Substitutions in a minibinder against a Cytophaga Fe-S cluster formation protein

The target was an Fe-S cluster formation protein from Cytophaga, or possibly one domain of it.

Target sequence: MPAFHQSILPLSITQLALNQIAFIKATKNIPEGYGLRVGVRGSGCSGTSFVLGFDQKKDGDNEYLVEGLPVYIEKKHVLYVAGVELDYEDSEEVTGFIFNTDAPA

Starting binder sequence: SSSERIERIALAAAFAIAEFAEIIKNNGVEDDEDVLFLLAKAIQAYEFFKKNPEKGLDELRKVILEIFDKEDEILEKARQQ

In silico complex, binder last:
Amino acid sequence: MPAFHQSILPLSITQLALNQIAFIKATKNIPEGYGLRVGVRGSGCSGTSFVLGFDQKKDGDNEYLVEGLPVYIEKKHVLYVAGVELDYEDSEEVTGFIFNTDAPA
Amino acid sequence: SSSERIERIALAAAFAIAEFAEIIKNNGVEDDEDVLFLLAKAIQAYEFFKKNPEKGLDELRKVILEIFDKEDEILEKARQQ
């Protein structure tokens, strides 16, 4: 009997971020088998920085499906990305993806 | 809100611990003292985090990483059989 498995995306991704990701995937000729990698880099006193990229699934990844987009998160990063919000900002002051650690779900 | 973030972290930890328990069962290591100690440690870290999120987060993350390392060890040993 297969083990019961329930995958719940550990972070939230806003519709603005999803739209921008889809736009980039379509316009930069990202291969169809690629999904969004969300992860962390660094440790120690400065803390952790978040990283995004397009990538194939790798050993040790959890895989999620968000509105048709595969999302890959390395298992060891899950508790570091949990509860974070991935947003996209396009204002006169800031353009780009934003990780909010204090945002509501 | 921080309450929603705490709940999401707790849920992720609960899934990791449940996965570890399943791997223990599926690979027949229920009587391994190191494995049982780590499982107990993780449950304790999880319970402490829920009561004291600010103080418990670092230890919870650390223990969950220990779980993932132990899972790799268990699965590699099983593959060599």

All structures here were modeled, and every effect on binding is a prediction, not a measurement.

1. The first candidate carried p.Glu22Lys/p.Arg61Phe. In the starting binder, which served as the baseline, Glu22 had no consistent contact with the target. Arg61, on helix 3, lay against target Leu79 and Tyr80 and hydrogen-bonded to the Leu79 backbone. The variant's predicted interaction lost much of the baseline's strength. No reliable bound arrangement emerged, and the effects of the two substitutions could not be separated.

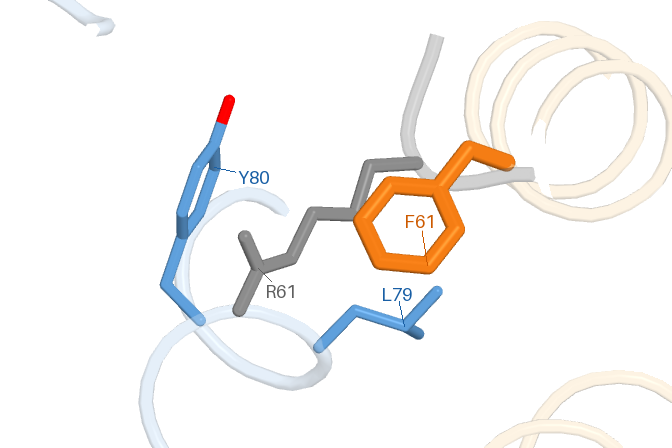
The p.Arg61Phe substitution beside target Leu79 and Tyr80, with the old side chain in gray, the new one in orange and target residues in blue. Here and below, any dashes link polar atoms that lie close in one sampled model; a bond that most other predictions lack is treated as absent in the text.

2. The substitution p.Arg61Gln changed the same contact with target Leu79 and Tyr80 on its own. This variant was expected to lose a great deal of affinity. It could not be placed on the target with confidence, so the cause remained uncertain. Glutamine's polar amide may have suited this largely hydrophobic patch less well than the long aliphatic stem of arginine.

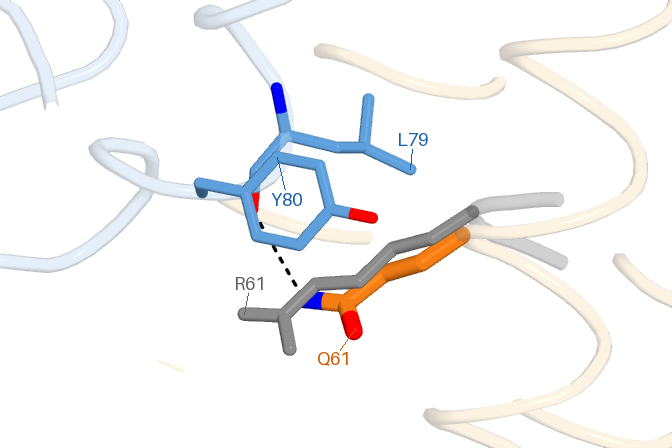
The p.Arg61Gln substitution with target Leu79 and Tyr80.

3. The next candidate was p.Ser1Lys/p.Arg8Tyr. Binder Ser1 had formed a backbone-to-backbone hydrogen bond with target Ala103, while Arg8, on helix 1, had touched target Gly83 and hydrogen-bonded to the Leu9 backbone. The result was likely a far poorer binder than the baseline. Its position on the target was unresolved. A rigid ring may have fitted badly at position 8, although the lysine could also have been responsible.

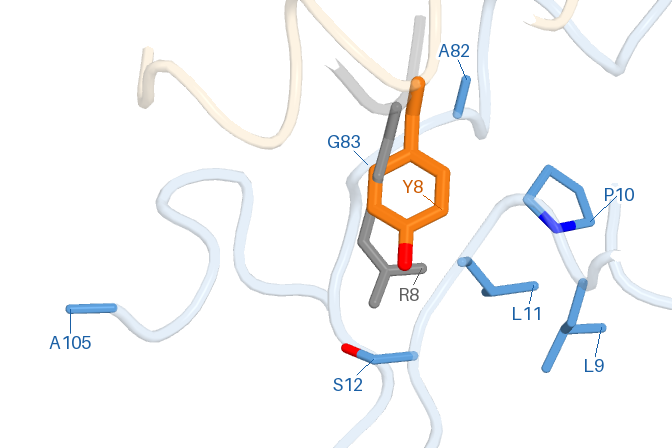
The p.Arg8Tyr substitution near target Leu9, Pro10, Ala82 and Gly83.

4. The substitution p.Ala12Gln replaced a small helix 1 residue that only grazed target Val78, Leu79 and Ala82. With it present, the binder's hold was predicted to tighten. Gln12 rested against target Pro10 and Val78 and hydrogen-bonded to the backbone of Ile8. The longer side chain probably filled space that alanine had left empty while finding a partner for its polar tip. This candidate became the baseline.

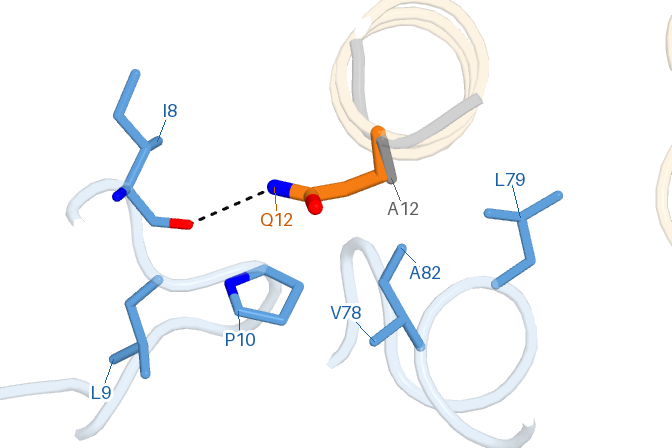
The p.Ala12Gln substitution among target Ile8, Pro10, Val78, Leu79 and Ala82.

5. To that baseline was added p.Arg8Met/p.Phe68Leu. Binder Arg8 by then touched only target Gly83, and Phe68, on helix 3, lay against target Lys75 and Lys76. In the models, this variant was a better binder. Met8 reached target Ile8, Pro10, Ala82 and Gly83, while Leu68 kept the lysine contacts. Binder Ala13 came to touch target Leu79, and binder Glu71 lost its salt bridge to Lys75. Flexible, nonpolar methionine plausibly suited its hydrophobic surroundings, but neither substitution was tested alone. Both were carried into the new baseline.

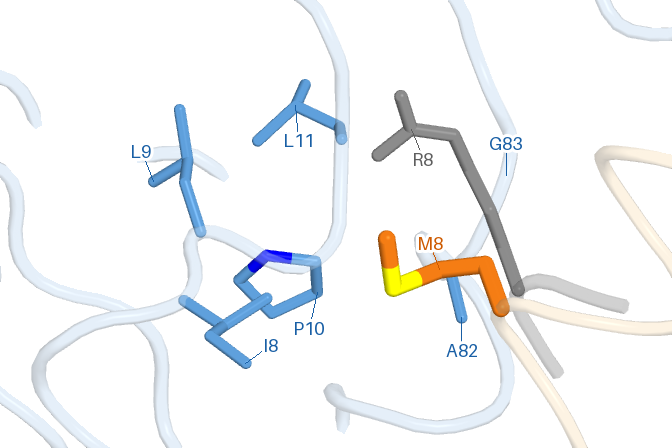
The p.Arg8Met substitution with target Ile8, Pro10, Ala82 and Gly83.

6. The substitution p.Phe15Ser removed a helix 1 ring that had rested on target Phe4, His5 and Ile8. The modeled interaction kept roughly the strength of the baseline. Ser15 made no lasting contact, and the salt bridge from binder Glu19 to target Lys75 also disappeared. These contacts apparently contributed little overall, a reminder that a residue can touch the target without anchoring the complex. The baseline kept Phe15.

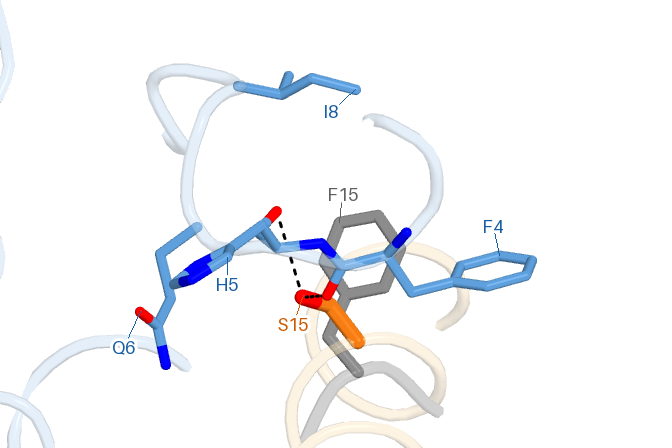
The p.Phe15Ser substitution near target Phe4, His5 and Ile8.

7. The pair p.Leu11Met/p.Leu60Tyr altered both contacting helices. Binder Leu11 had leaned on target Ile8, and binder Leu60 on target Leu79. The variant was predicted to lose affinity sharply. No dependable model of the complex was obtained. Either the unbranched methionine or the bulkier tyrosine might have disturbed a close hydrophobic fit, and this candidate could not distinguish between them.

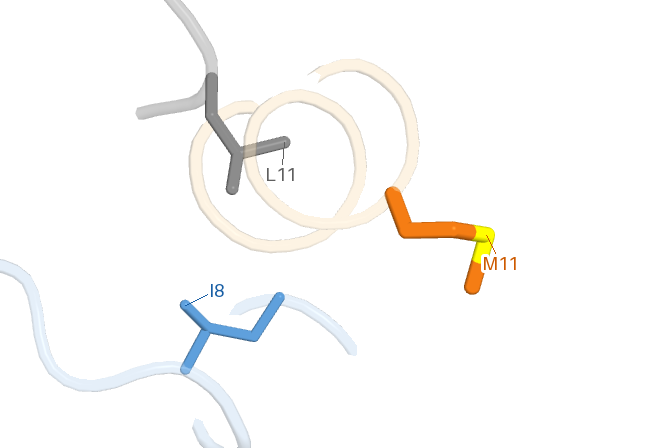
The p.Leu11Met substitution beside target Ile8, with the variant laid onto the baseline's pose.

8. The substitution p.Leu68Trp enlarged the binder side chain lying against target Lys75 and Lys76. The models indicated a much poorer binder than the baseline. Trp68 still touched both lysines, and binder Glu71 regained its salt bridge to Lys75, but binder Ala13 lost contact with target Leu79. The large indole may have shifted the binder on the target, at a cost that the salt bridge did not repay. Leu68 was retained.

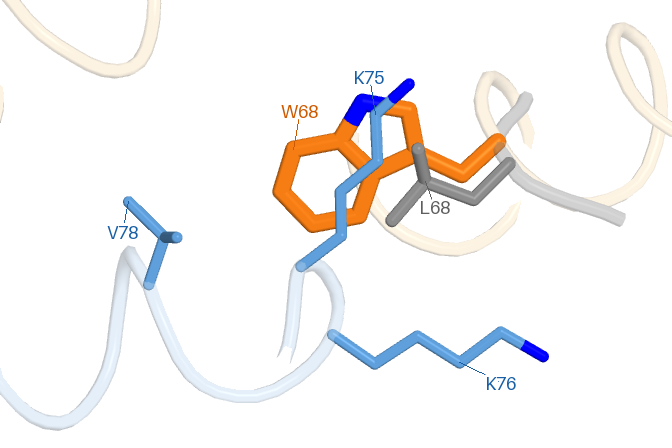
The p.Leu68Trp substitution with target Lys75, Lys76 and Val78.

9. Next came p.Met8Phe/p.Glu22Trp. Binder Met8 had spanned target Ile8, Pro10, Ala82 and Gly83, and Glu22 in this baseline touched target Pro2. With both substitutions present, the modeled hold loosened greatly. Phe8 touched only Gly83, whereas Trp22 spread over target Met1, Pro2 and Phe4. Lost packing at position 8 was a plausible cause, though it was not isolated, and wider contact with the target's N-terminus did not rescue the candidate.

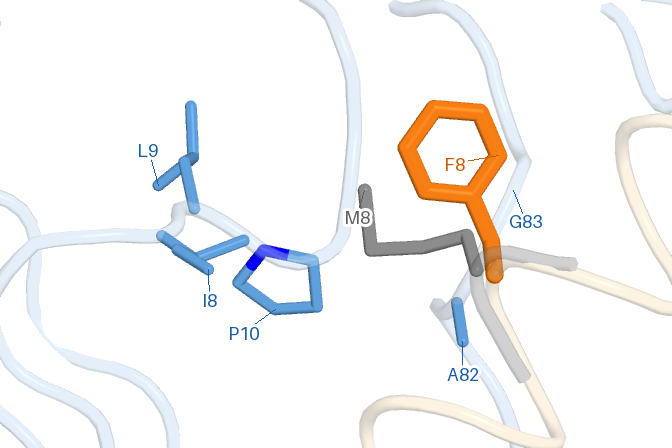
The p.Met8Phe substitution near target Ile8, Pro10, Ala82 and Gly83.

10. The substitution p.Arg61Val replaced the arginine that lay on target Leu79 and Tyr80 and bonded to the Leu79 backbone. The variant was predicted to be about as good a binder as the baseline. Val61 touched both residues without the hydrogen bond, while binder Ile9 lost target Ala82 and binder Leu60 lost Leu79. Nonpolar packing therefore seemed sufficient at position 61. The contrast with glutamine supported this reading, although that substitution had been made in the starting design. The baseline kept Arg61.

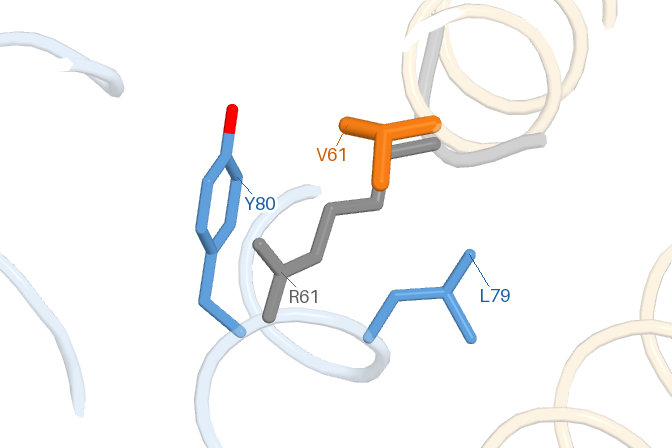
The p.Arg61Val substitution with target Leu79 and Tyr80.

11. The candidate p.Met8Asn/p.Phe15Tyr changed two helix 1 residues. Met8 had contacted target Ile8, Pro10, Ala82 and Gly83, and Phe15 had contacted target Phe4, His5 and Ile8. The computed interaction was far weaker than that of the baseline. Asn8 retained only Gly83, and Tyr15 only Ile8. Because serine had been tolerated at position 15, the short, polar asparagine was the likelier cause, but a penalty from tyrosine's added hydroxyl could not be excluded.

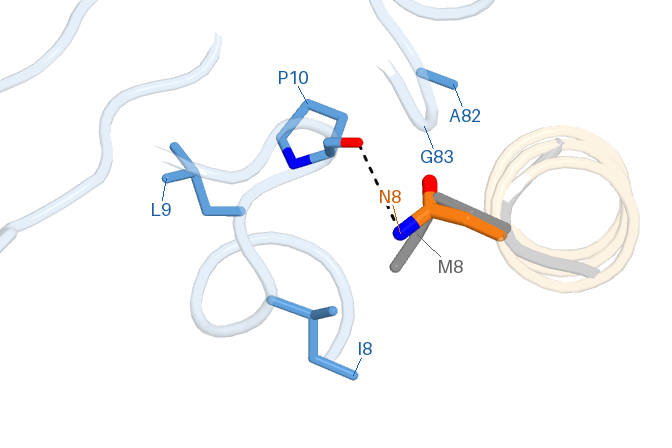
The p.Met8Asn substitution near target Ile8, Pro10, Ala82 and Gly83.

12. In p.Gln12Leu/p.Arg61Tyr, both replaced residues had hydrogen-bonded to the target backbone, Gln12 at Ile8 and Arg61 at Leu79. Gln12 had also touched target Pro10 and Val78, and Arg61 target Leu79 and Tyr80. A large loss of affinity was predicted. Leu12 met Ile8, Pro10 and Ala82, and Tyr61 stayed on Leu79 and Tyr80, but neither hydrogen bond survived, and binder Ile9 left Ala82. Since valine had managed without the bond at position 61, the missing Gln12 bond or tyrosine's bulk offered better explanations.

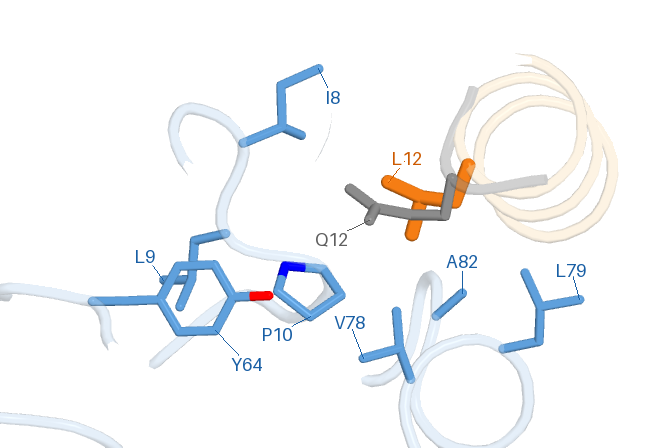
The p.Gln12Leu substitution among target Ile8, Pro10, Val78 and Ala82.

13. The substitution p.Leu11Met was then made alone, at the binder residue resting on target Ile8. It gave what was likely a far poorer binder than the baseline. Once more the complex could not be modeled reliably, so this change was enough for a large predicted loss without p.Leu60Tyr. Leucine's branched shape may have mattered for the interface or for the binder's own fold, but there were no new contacts from which to judge.

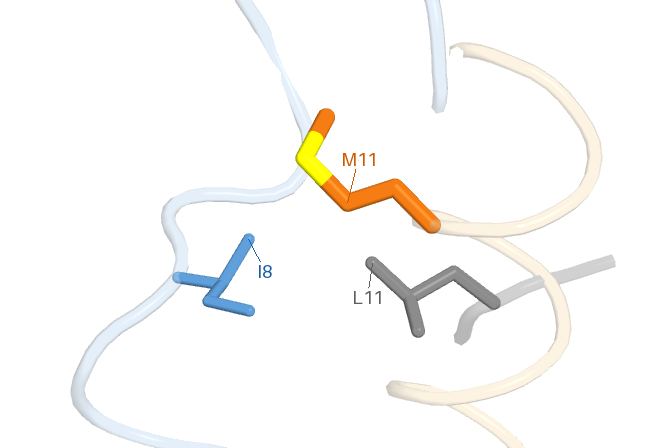
The p.Leu11Met substitution alone, laid onto the baseline's pose next to target Ile8.

14. The substitution p.Ala13Arg changed a helix 1 residue that sat against target Leu79. With it present, the binder's hold was expected to loosen severely. The variant found no well-defined position on the target. Contact through a side chain as short as alanine implied a close approach, which probably left little room for a long, charged residue beside the hydrophobic leucine.

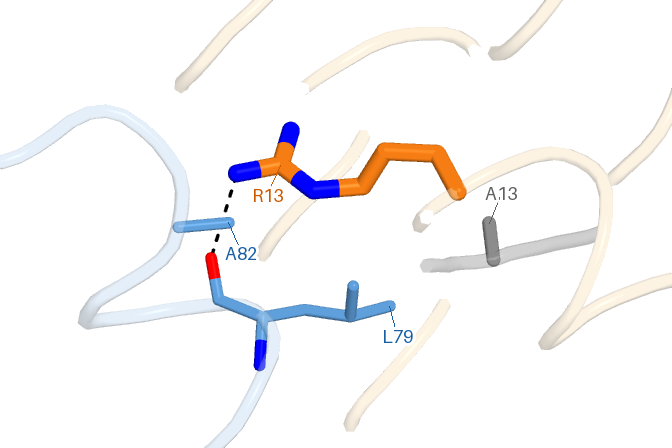
The p.Ala13Arg substitution near target Leu79 and Ala82.

15. The substitution p.Gln12Leu, now alone, replaced the glutamine that touched target Pro10 and Val78 and bonded to the Ile8 backbone. This variant was predicted to be a worse binder than the baseline. Leu12 kept the packing but could not form the hydrogen bond. In addition, binder Met8 lost target Pro10, Ile9 lost Ala82, and Ala13 lost Leu79. The glutamine's bond may thus have helped seat helix 1 as a whole. The decline was milder than in candidate 12, suggesting that Tyr61 had added a penalty there.

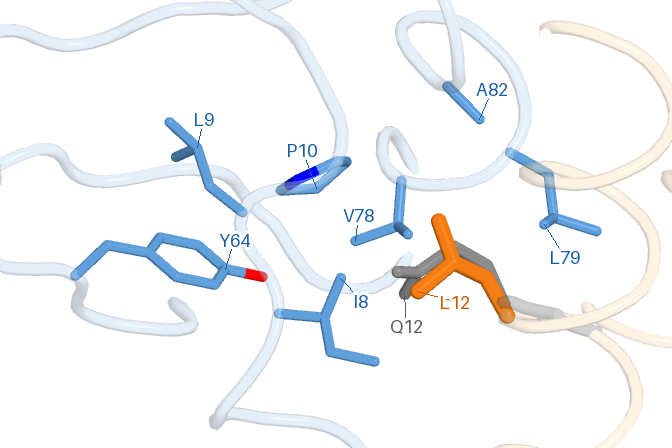
The p.Gln12Leu substitution alone, with target Ile8, Pro10, Val78, Leu79 and Ala82.

16. The pair p.Leu60Ser/p.Arg61Lys altered neighbors on helix 3. Both had lain against target Leu79, and Arg61 had also touched Tyr80 and bonded to the Leu79 backbone. The predicted interaction lost strength against the baseline. Ser60 scarcely reached Leu79, while Lys61 kept the packing without the hydrogen bond. Reduced hydrophobic cover of Leu79 was a possible reason, but the valine variant had shed similar contacts without penalty, so they did not fully explain the result.

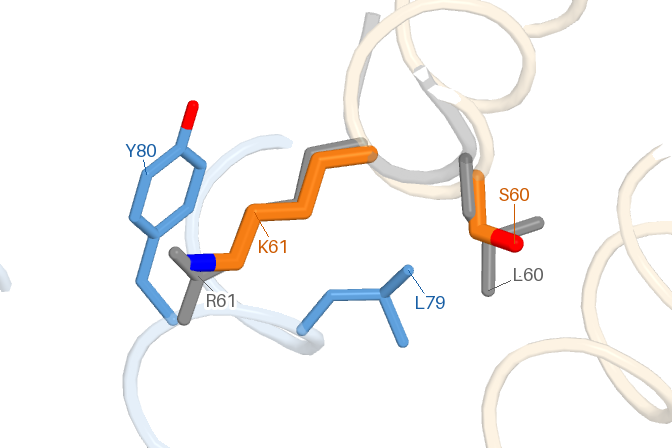
The p.Leu60Ser/p.Arg61Lys substitutions with target Leu79 and Tyr80.

17. The candidate p.Met8Arg/p.Arg61Ile restored the original residue at position 8, where methionine had touched target Ile8, Pro10, Ala82 and Gly83. It also replaced the arginine that bonded to target Leu79 and lay on Leu79 and Tyr80. The variant was expected to lose affinity. Arg8 touched only Gly83, and Ile61 packed much as valine had, without the hydrogen bond. That resemblance pointed to the loss of methionine as the likelier cause, although the substitutions were not separated.

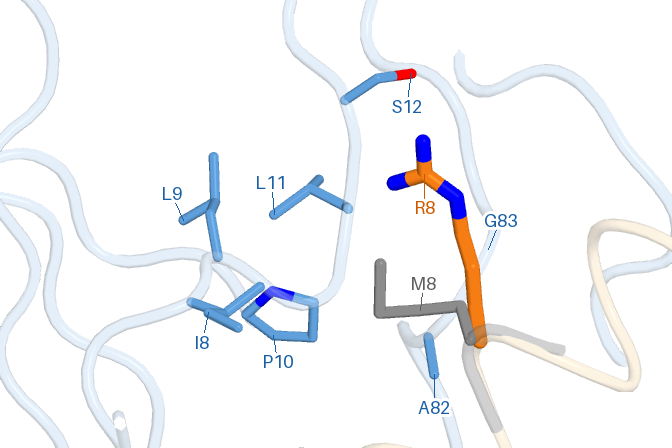
The p.Met8Arg substitution near target Ile8, Pro10, Ala82 and Gly83.

The best design overall was candidate 5, which carried p.Arg8Met/p.Ala12Gln/p.Phe68Leu relative to the start. It was predicted to bind far better than the starting design, and its interface was modeled with confidence.

Final binder sequence: SSSERIEMIALQAAFAIAEFAEIIKNNGVEDDEDVLFLLAKAIQAYEFFKKNPEKGLDELRKVILEILDKEDEILEKARQQ

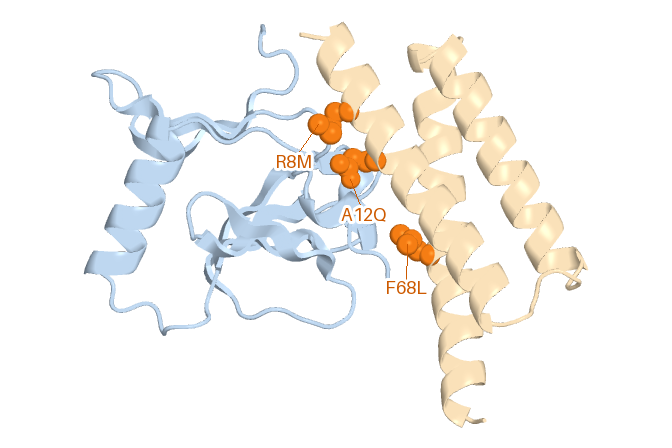
The final complex, with the target in pale blue, the binder in pale orange and the side chains that differ from the start as orange spheres.

For this target, the predictions favored close packing by binder helices 1 and 3 against the target's Ile8 to Pro10 loop and its Lys75 to Gly83 stretch. On helix 1, they favored glutamine at position 12, which combined packing with a backbone hydrogen bond, along with leucine at 11 and a small alanine at 13. Flexible, nonpolar methionine appeared to suit position 8, although every change there was accompanied by another. Phe15 could give way to serine with little predicted effect.

On helix 3, the predictions favored nonpolar contact with target Leu79 and Tyr80, supplied by Leu60, Ile64 and either arginine or valine at 61. Leucine suited position 68, against target Lys75 and Lys76, and the salt bridges to Lys75 seemed dispensable. The models argued against methionine at 11, leucine at 12, arginine at 13, glutamine at 61 and tryptophan at 68. On the weaker evidence of paired substitutions, they also disfavored aromatic or polar residues at 8 and aromatic rings at 61.